# Substitutions in an antibody Fv modelled against ribosomal protein uL14c

The target was large ribosomal subunit protein uL14c.

Target sequence: MIQPQSFLNVADNTGARKLMCIRVLNSSRKQTASLGDIILGVVKEAIPNMSVKKSEIVRAVIIRTSKSTRRAKHGGMSIRFDENAAVLINKEGLPRGTRIFGPVARELRDKHFLKILSLASEVV

Starting Fv, with each chain numbered sequentially: VH: QVQLVQSGAEVKKPGASVKVSCKASGYDFTDGQMHWVRQAPGQGLEWMGRIIVYYGGTKYAPRLQDRVTMTRDTSTSTVYMELSSLRSEDTAVYYCARDLDKTNSFYWGQGTTVTVSS VL: DVVMTQSPLSLPVTLGQPASISCKSSQSVLYPYGKSYLHWFQQRPGQSPRRLIYKASNRASGVPDRFSGSGSGTDFTLKISRVEAEDVGVYYCMQNLFDPLTFGQGTRLEIK

Predicted complex (target, then binder):
Amino acid sequence: MIQPQSFLNVADNTGARKLMCIRVLNSSRKQTASLGDIILGVVKEAIPNMSVKKSEIVRAVIIRTSKSTRRAKHGGMSIRFDENAAVLINKEGLPRGTRIFGPVARELRDKHFLKILSLASEVV
Amino acid sequence: QVQLVQSGAEVKKPGASVKVSCKASGYDFTDGQMHWVRQAPGQGLEWMGRIIVYYGGTKYAPRLQDRVTMTRDTSTSTVYMELSSLRSEDTAVYYCARDLDKTNSFYWGQGTTVTVSS
Amino acid sequence: DVVMTQSPLSLPVTLGQPASISCKSSQSVLYPYGKSYLHWFQQRPGQSPRRLIYKASNRASGVPDRFSGSGSGTDFTLKISRVEAEDVGVYYCMQNLFDPLTFGQGTRLEIK
């Protein structure tokens, strides 16, 4: 689960490398976020001279979590990853980068992030 | 197998427009991005722009931004590049190039010669 | 934009001898966990470019094993162990980690 002060790796080519979650952008007032949820975060590490800068406040969608996510469709099968990872998005939900690194959780399909999935190398 | 087949050579007068097509086959057309790259006679490769095929998101080289438009038609698996207000300096071979990280793919079309002369 | 700088720009080589082309990027094209998004293309006279090497060191399908790539991050090398007459042409490096993708100036390989 992702909550304020959680750290995530940025899995796109925007130049951002590390993100700290500030808040979960969910109208249901949840304090935690999971696969396919949108967060507001602050860039903690970035490549110099790229479009995204250290300390920038950004929107991101969670594509991988290290905690298990239950998939009821598969009889309680669960998925987890080796890291927490997110992809930067604009206000319209479009990816800010053109490459997405590593596998993307299929929960993003259910949450209509098809534009992100079109750039993914693998959907699991 | 991946194929990118471009439209035929064009001869244009200064001030006209040209629209080059690039028909893709052998893969899921909506995955990844298509680039356009041109090469003037005896010169290197110049990136013109790219389109993210799934949703049509474009980025263009700043030098060409006001004159170039890239579109796609998913029903025909075809990407288009239109360059307006042609000048003699636009005489080049125009390539489409398929960029897909999923399969470590970067494939070139055969090229389209555009000649701009009075 | 990431600037790709090739050297030499002209490379005359005696048939059967080795050739080496350098490509340097203005910033690292290495993504964490060891993949450099640096690729080599060959353009024979009158033809479209074709891919030789992808991600620094992987030979594309159908490319002879006399071609090899090495390097990581910012410094990359294409080697031809024994140049053949069919190798005449222009060689380009390209990075596609960052948008926009960018090319080196090209290296013209000629037989002495």

All structures and outcomes were computational predictions; none was measured in the laboratory.

## CDR-H2 and the CDR3 aspartates

Heavy R50Y was predicted to bind far more loosely than the running best, which was still the starting design. The CDR-H2 arginine had only grazed target T98, yet the tyrosine mutant could not be placed reliably on the target. So marginal a contact did not explain the loss; the arginine may have supported neighboring loops or balanced nearby charges.

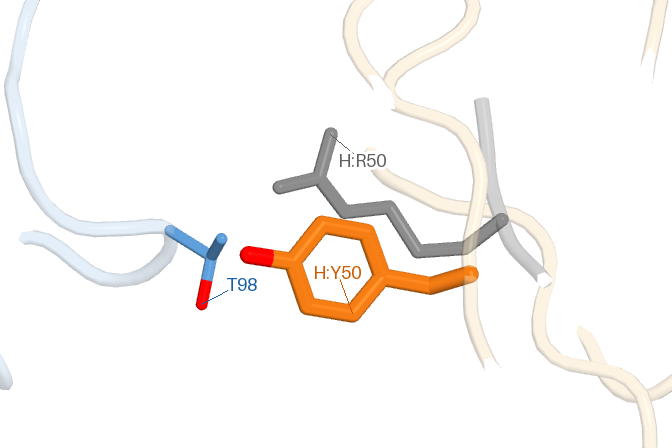
Heavy R50Y is shown beside target T98, with the old side chain in gray, the new one in orange and the target in blue. Here and below, any dashes link polar atoms that lie close in one sampled model; the text follows the consensus of the predictions, so the two can differ.

Heavy Y55T appeared detrimental to predicted binding. The CDR-H2 tyrosine had rested against target L94 and K115, whereas threonine made no consistent contact. Its short side chain presumably could not reach the surface that the ring had covered.

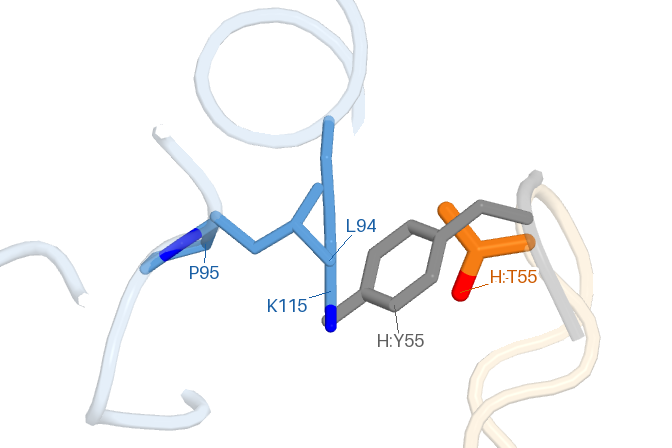
Heavy Y55T is shown with target L94, P95 and K115.

Relative to the running best, light D99L seemed to strongly disfavor the modelled complex. The CDR-L3 aspartate had lain against target T98, and leucine left the binding orientation uncertain. Since leucine can also pack, the carboxylate may have supplied a polar or structural contribution that this contact did not reveal.

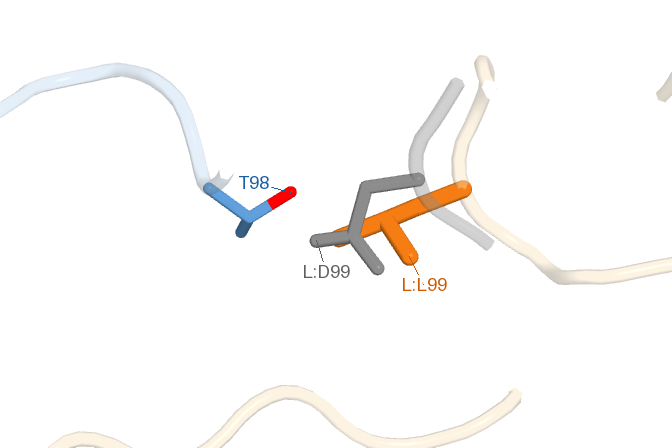
Light D99L is overlaid on the earlier design's pose, beside target T98.

Swapping in heavy D99K was expected to leave a much weaker binder. This CDR-H3 aspartate had formed a salt bridge with target R99, and the mutant had no well-defined placement. Lysine would both remove the ion pair and set a positive charge against the arginine, a likely cause of the loss.

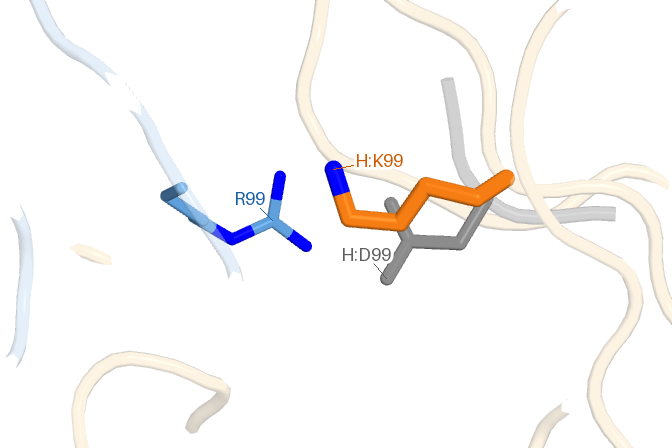
Heavy D99K is shown with target R99.

Heavy I52D was computed to be probably looser than the running best. The CDR-H2 isoleucine had packed against target T98 and L119. Aspartate instead contacted target K115 and formed a salt bridge with it, while heavy Y54 lost its packing against target S118. The new ion pair apparently did not repay the lost nonpolar contacts. None of these substitutions was retained.

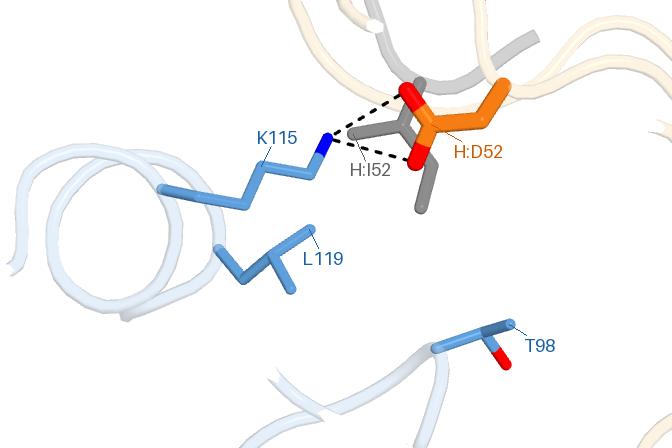
Heavy I52D is shown with target T98, K115 and L119.

## The light-chain loops and CDR-H1

Light Y33R appeared inconsequential for predicted binding and was not carried forward. The CDR-L1 tyrosine had made only glancing contact with target E83, whereas arginine formed a salt bridge with it. The cost of desolvating and ordering a flexible charged side chain may have cancelled the attraction.

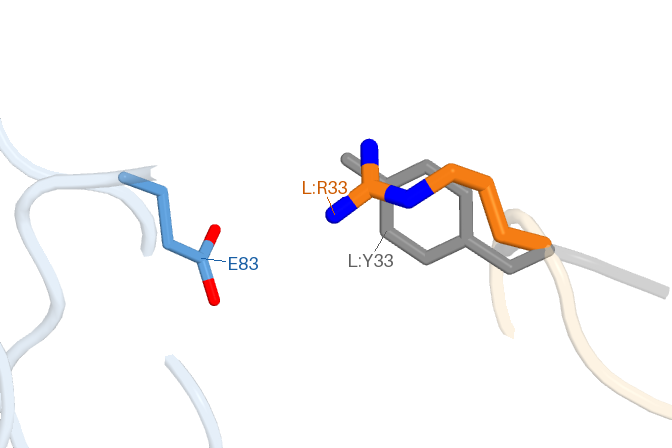
Light Y33R is shown with target E83.

Compared with the running best, light N96E was predicted to disfavor complex formation severely. The CDR-L3 asparagine had packed against target R99 and hydrogen-bonded to it through the binder backbone. Although glutamate offered a charge complementary to the arginine, no dependable binding geometry emerged. The longer acidic side chain may have been hard to accommodate at a site where heavy D99 already engaged that arginine.

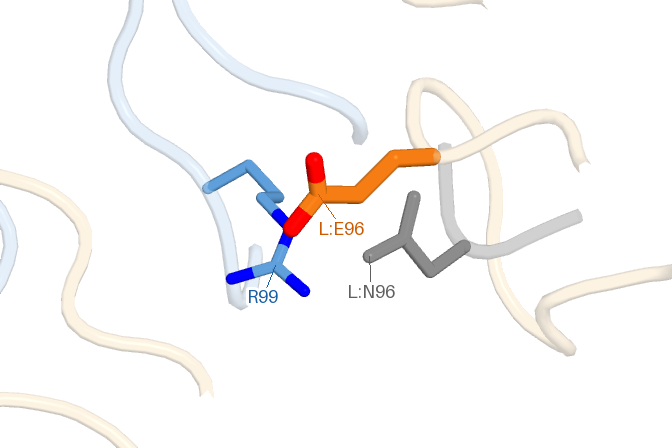
Light N96E is shown with target R99.

Introducing heavy G32I left a binder predicted to be weaker. The CDR-H1 glycine had just brushed target S118. Isoleucine found no persistent partner, and packing was lost between heavy Y54 and target S118 and between heavy Y55 and target K115. The added bulk may have disturbed the seating of the adjacent CDR-H2 loop.

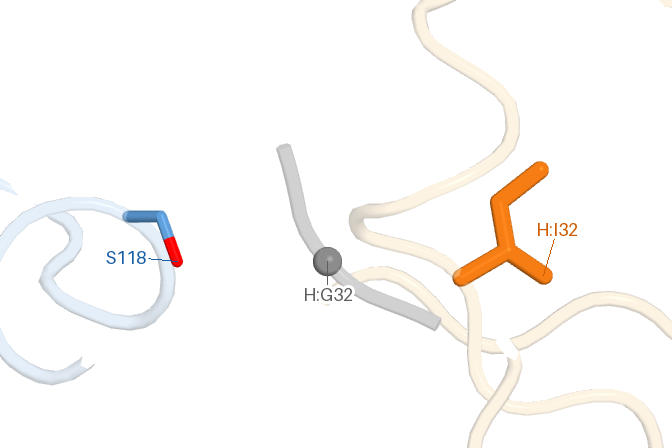
Heavy G32I is shown with target S118.

Light N96V was flagged by the prediction as probably tighter than the running best, and the mutant took its place. Valine preserved the backbone hydrogen bond to target R99 but lacked the packing that asparagine had provided, so the contacts did not explain the gain. Taken with the glutamate mutant, the result suggested that a compact, uncharged side chain suited this position, perhaps by supporting the backbone conformation.

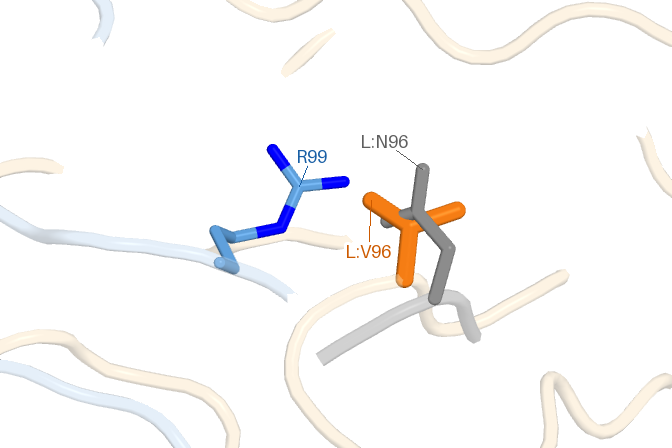
Light N96V is shown with target R99.

Heavy D31I, made on the light N96V background, appeared highly detrimental to modelled binding. The CDR-H1 aspartate had scarcely reached target S118, but the isoleucine mutant yielded no convincing complex. The direct contact was too slight to account for this, and a role in loop shape or local charge remained conjecture.

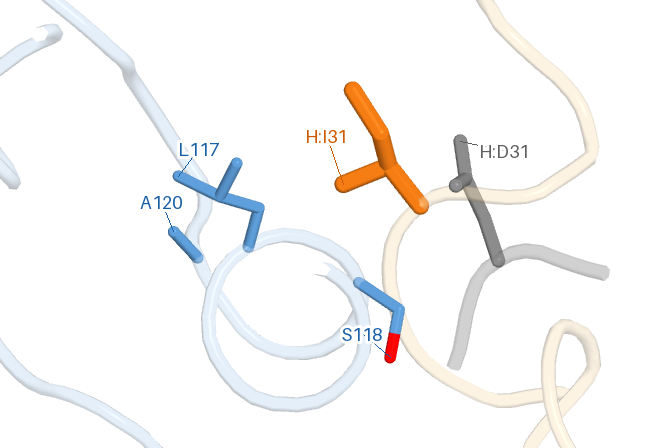
Heavy D31I is shown with target L117, S118 and A120.

Relative to the running best, heavy G32N seemed to disfavor the predicted complex sharply. In this background, the glycine formed a backbone-to-backbone hydrogen bond with target S118, whereas asparagine only skimmed target T98 and L119. Heavy Y54 lost its packing against target L114 and S118, as did heavy K102 against target S121. Heavy Q33 and I52 gained contact with target T98, and light Y33 gained a hydrogen bond to target R64, but these did not compensate. Since both a polar and a nonpolar replacement fared worse, the close approach to the target probably depended on having no side chain here.

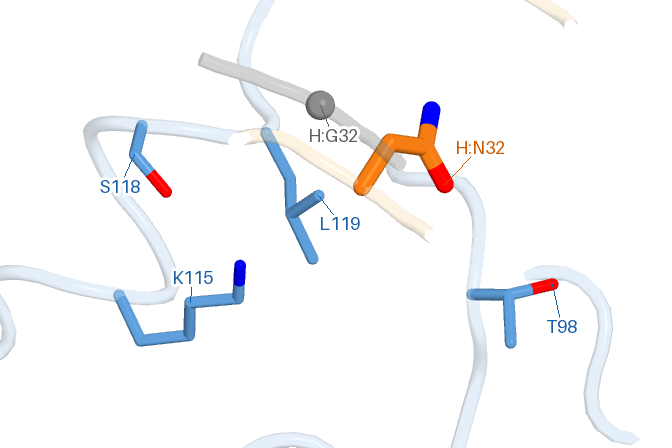
Heavy G32N is shown with target T98, K115, S118 and L119.

Swapping in light L97G was expected to weaken binding. The backbone hydrogen bond from this CDR-L3 position to target N13 survived, but the leucine's packing against target F101 disappeared. Heavy I52 gained contact with target T98, which apparently did not make up for the loss at the aromatic ring. Glycine may also have loosened the loop. The running best still carried only light N96V.

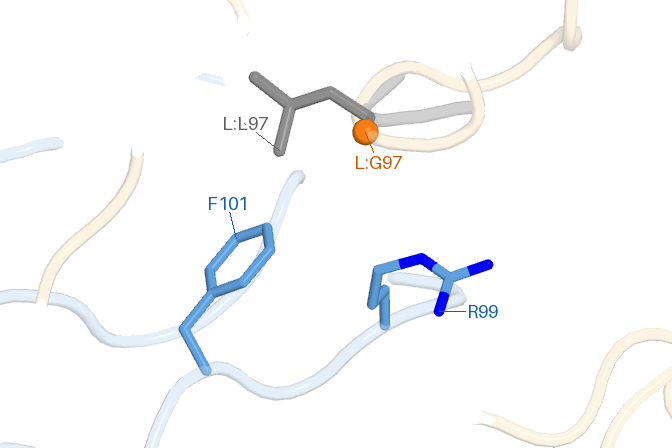
Light L97G is shown with target R99 and F101.

## CDR-H3 at target R99 and L119

Heavy D101H was computed to be probably tighter than the running best and was carried forward. The aspartate had formed a salt bridge with target R99. Histidine instead packed against target R99 and L119 and hydrogen-bonded to the backbone of the latter. Elsewhere, heavy I52 gained packing against target T98, and light Y31 gained a hydrogen bond to the backbone of target D12. With heavy D99 available to pair with the arginine, a second carboxylate was plausibly worth less than a ring capable of both packing and hydrogen bonding.

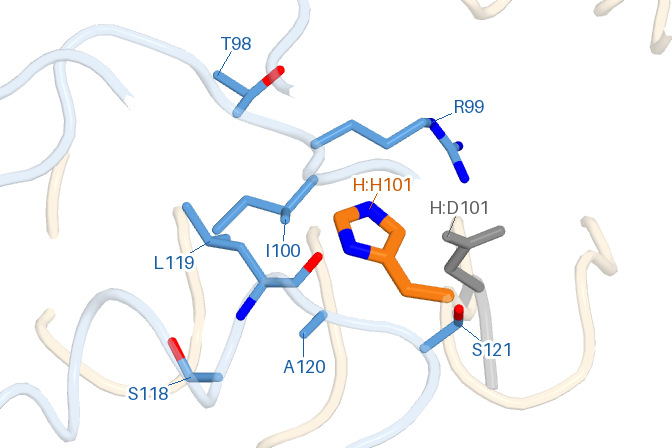
Heavy D101H is shown with target T98, R99, I100 and S118 through S121.

## Side chains facing target F101 and K115

Light L97I, added to light N96V + heavy D101H, appeared to make little difference to predicted binding and was not kept. Isoleucine retained both the backbone hydrogen bond to target N13 and the packing against target F101, although heavy Y55 lost contact with target L94. Set beside the glycine mutant, this suggested that aliphatic bulk mattered more than its exact branching.

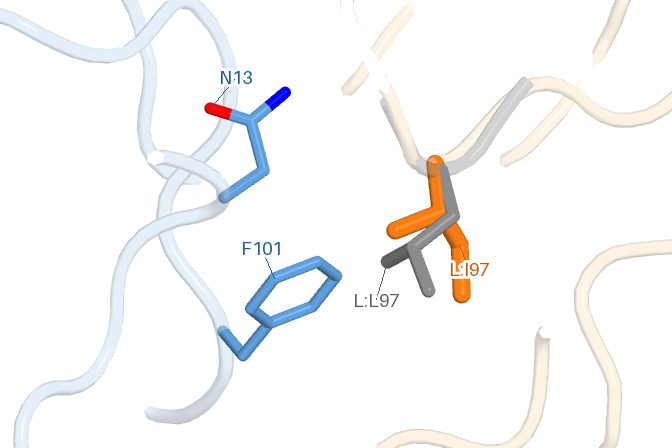
Light L97I is shown with target N13 and F101.

Against the running best, heavy Y55M was predicted to disfavor complex formation, and the tyrosine was retained. Its ring had covered target L94, P95 and K115. Methionine kept the last two and reached target L119 in place of L94, while light Y33 gained packing against target E83. Unlike threonine, methionine stayed in contact, so reach alone seemed insufficient; a broad, rigid ring probably fitted this patch better.

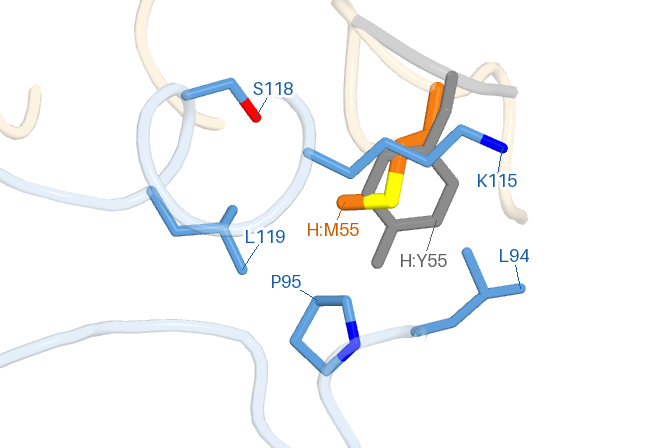
Heavy Y55M is shown with target L94, P95, K115, S118 and L119.

Introducing light Y31D gave a binder predicted to be stronger, which became the running best. The CDR-L1 tyrosine had packed against target F101 and hydrogen-bonded to the backbone of target D12. Aspartate kept the packing but lost the hydrogen bond, and light Y33 gained packing against target E83. That contact had also appeared with heavy Y55M, so it did not clearly explain the gain. The smaller residue may have let the loop settle more favorably.

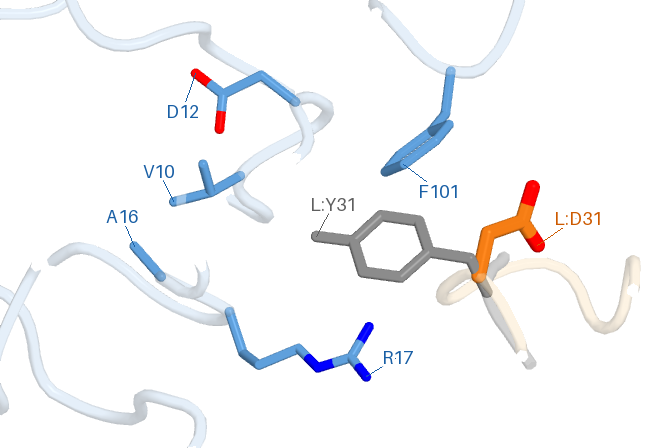
Light Y31D is shown with target V10, D12, A16, R17 and F101.

## The whole interface

The best design overall was light N96V + heavy D101H + light Y31D. Its interface was modelled with confidence, and its predicted binding was far better than that of the starting Fv.

Final sequence: VH: QVQLVQSGAEVKKPGASVKVSCKASGYDFTDGQMHWVRQAPGQGLEWMGRIIVYYGGTKYAPRLQDRVTMTRDTSTSTVYMELSSLRSEDTAVYYCARDLHKTNSFYWGQGTTVTVSS VL: DVVMTQSPLSLPVTLGQPASISCKSSQSVLDPYGKSYLHWFQQRPGQSPRRLIYKASNRASGVPDRFSGSGSGTDFTLKISRVEAEDVGVYYCMQVLFDPLTFGQGTRLEIK

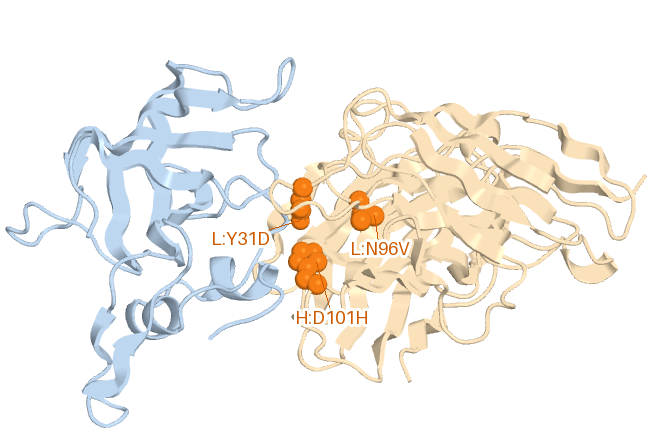
The final complex is shown with the target in pale blue, the binder in pale orange and the side chains that differ from the start as orange spheres.

The predictions favored a binder that surrounded target R99 and F101. The arginine was met by an acid at heavy 99, a histidine at heavy 101, the ring of light Y37 and the backbone of light 96, where compact, uncharged valine did best. Target F101 favored an aliphatic side chain at light 97, either leucine or isoleucine, and was also covered by light D31, P32, Y33 and Y37. Aspartate was preferred to tyrosine at light 31. Light Y33 additionally hydrogen-bonded to target R64 and E83, and light F98, which was never varied, lay against target I47 and M50.

Along target L114 to L119 and the nearby loop, the predictions favored nonpolar packing from heavy I52, an aromatic ring at heavy 55 alongside the untested heavy Y54, and glycine at heavy 32 for a close backbone approach. They disfavored a positive charge at heavy 99, glutamate at light 96, added bulk at heavy 32 and removal of the side chain at light 97. They also disfavored the more hydrophobic replacements tried for heavy R50, heavy D31 and light D99, despite the modest contacts of those residues. A new salt bridge did not by itself improve predicted binding, particularly when it came at the expense of existing packing.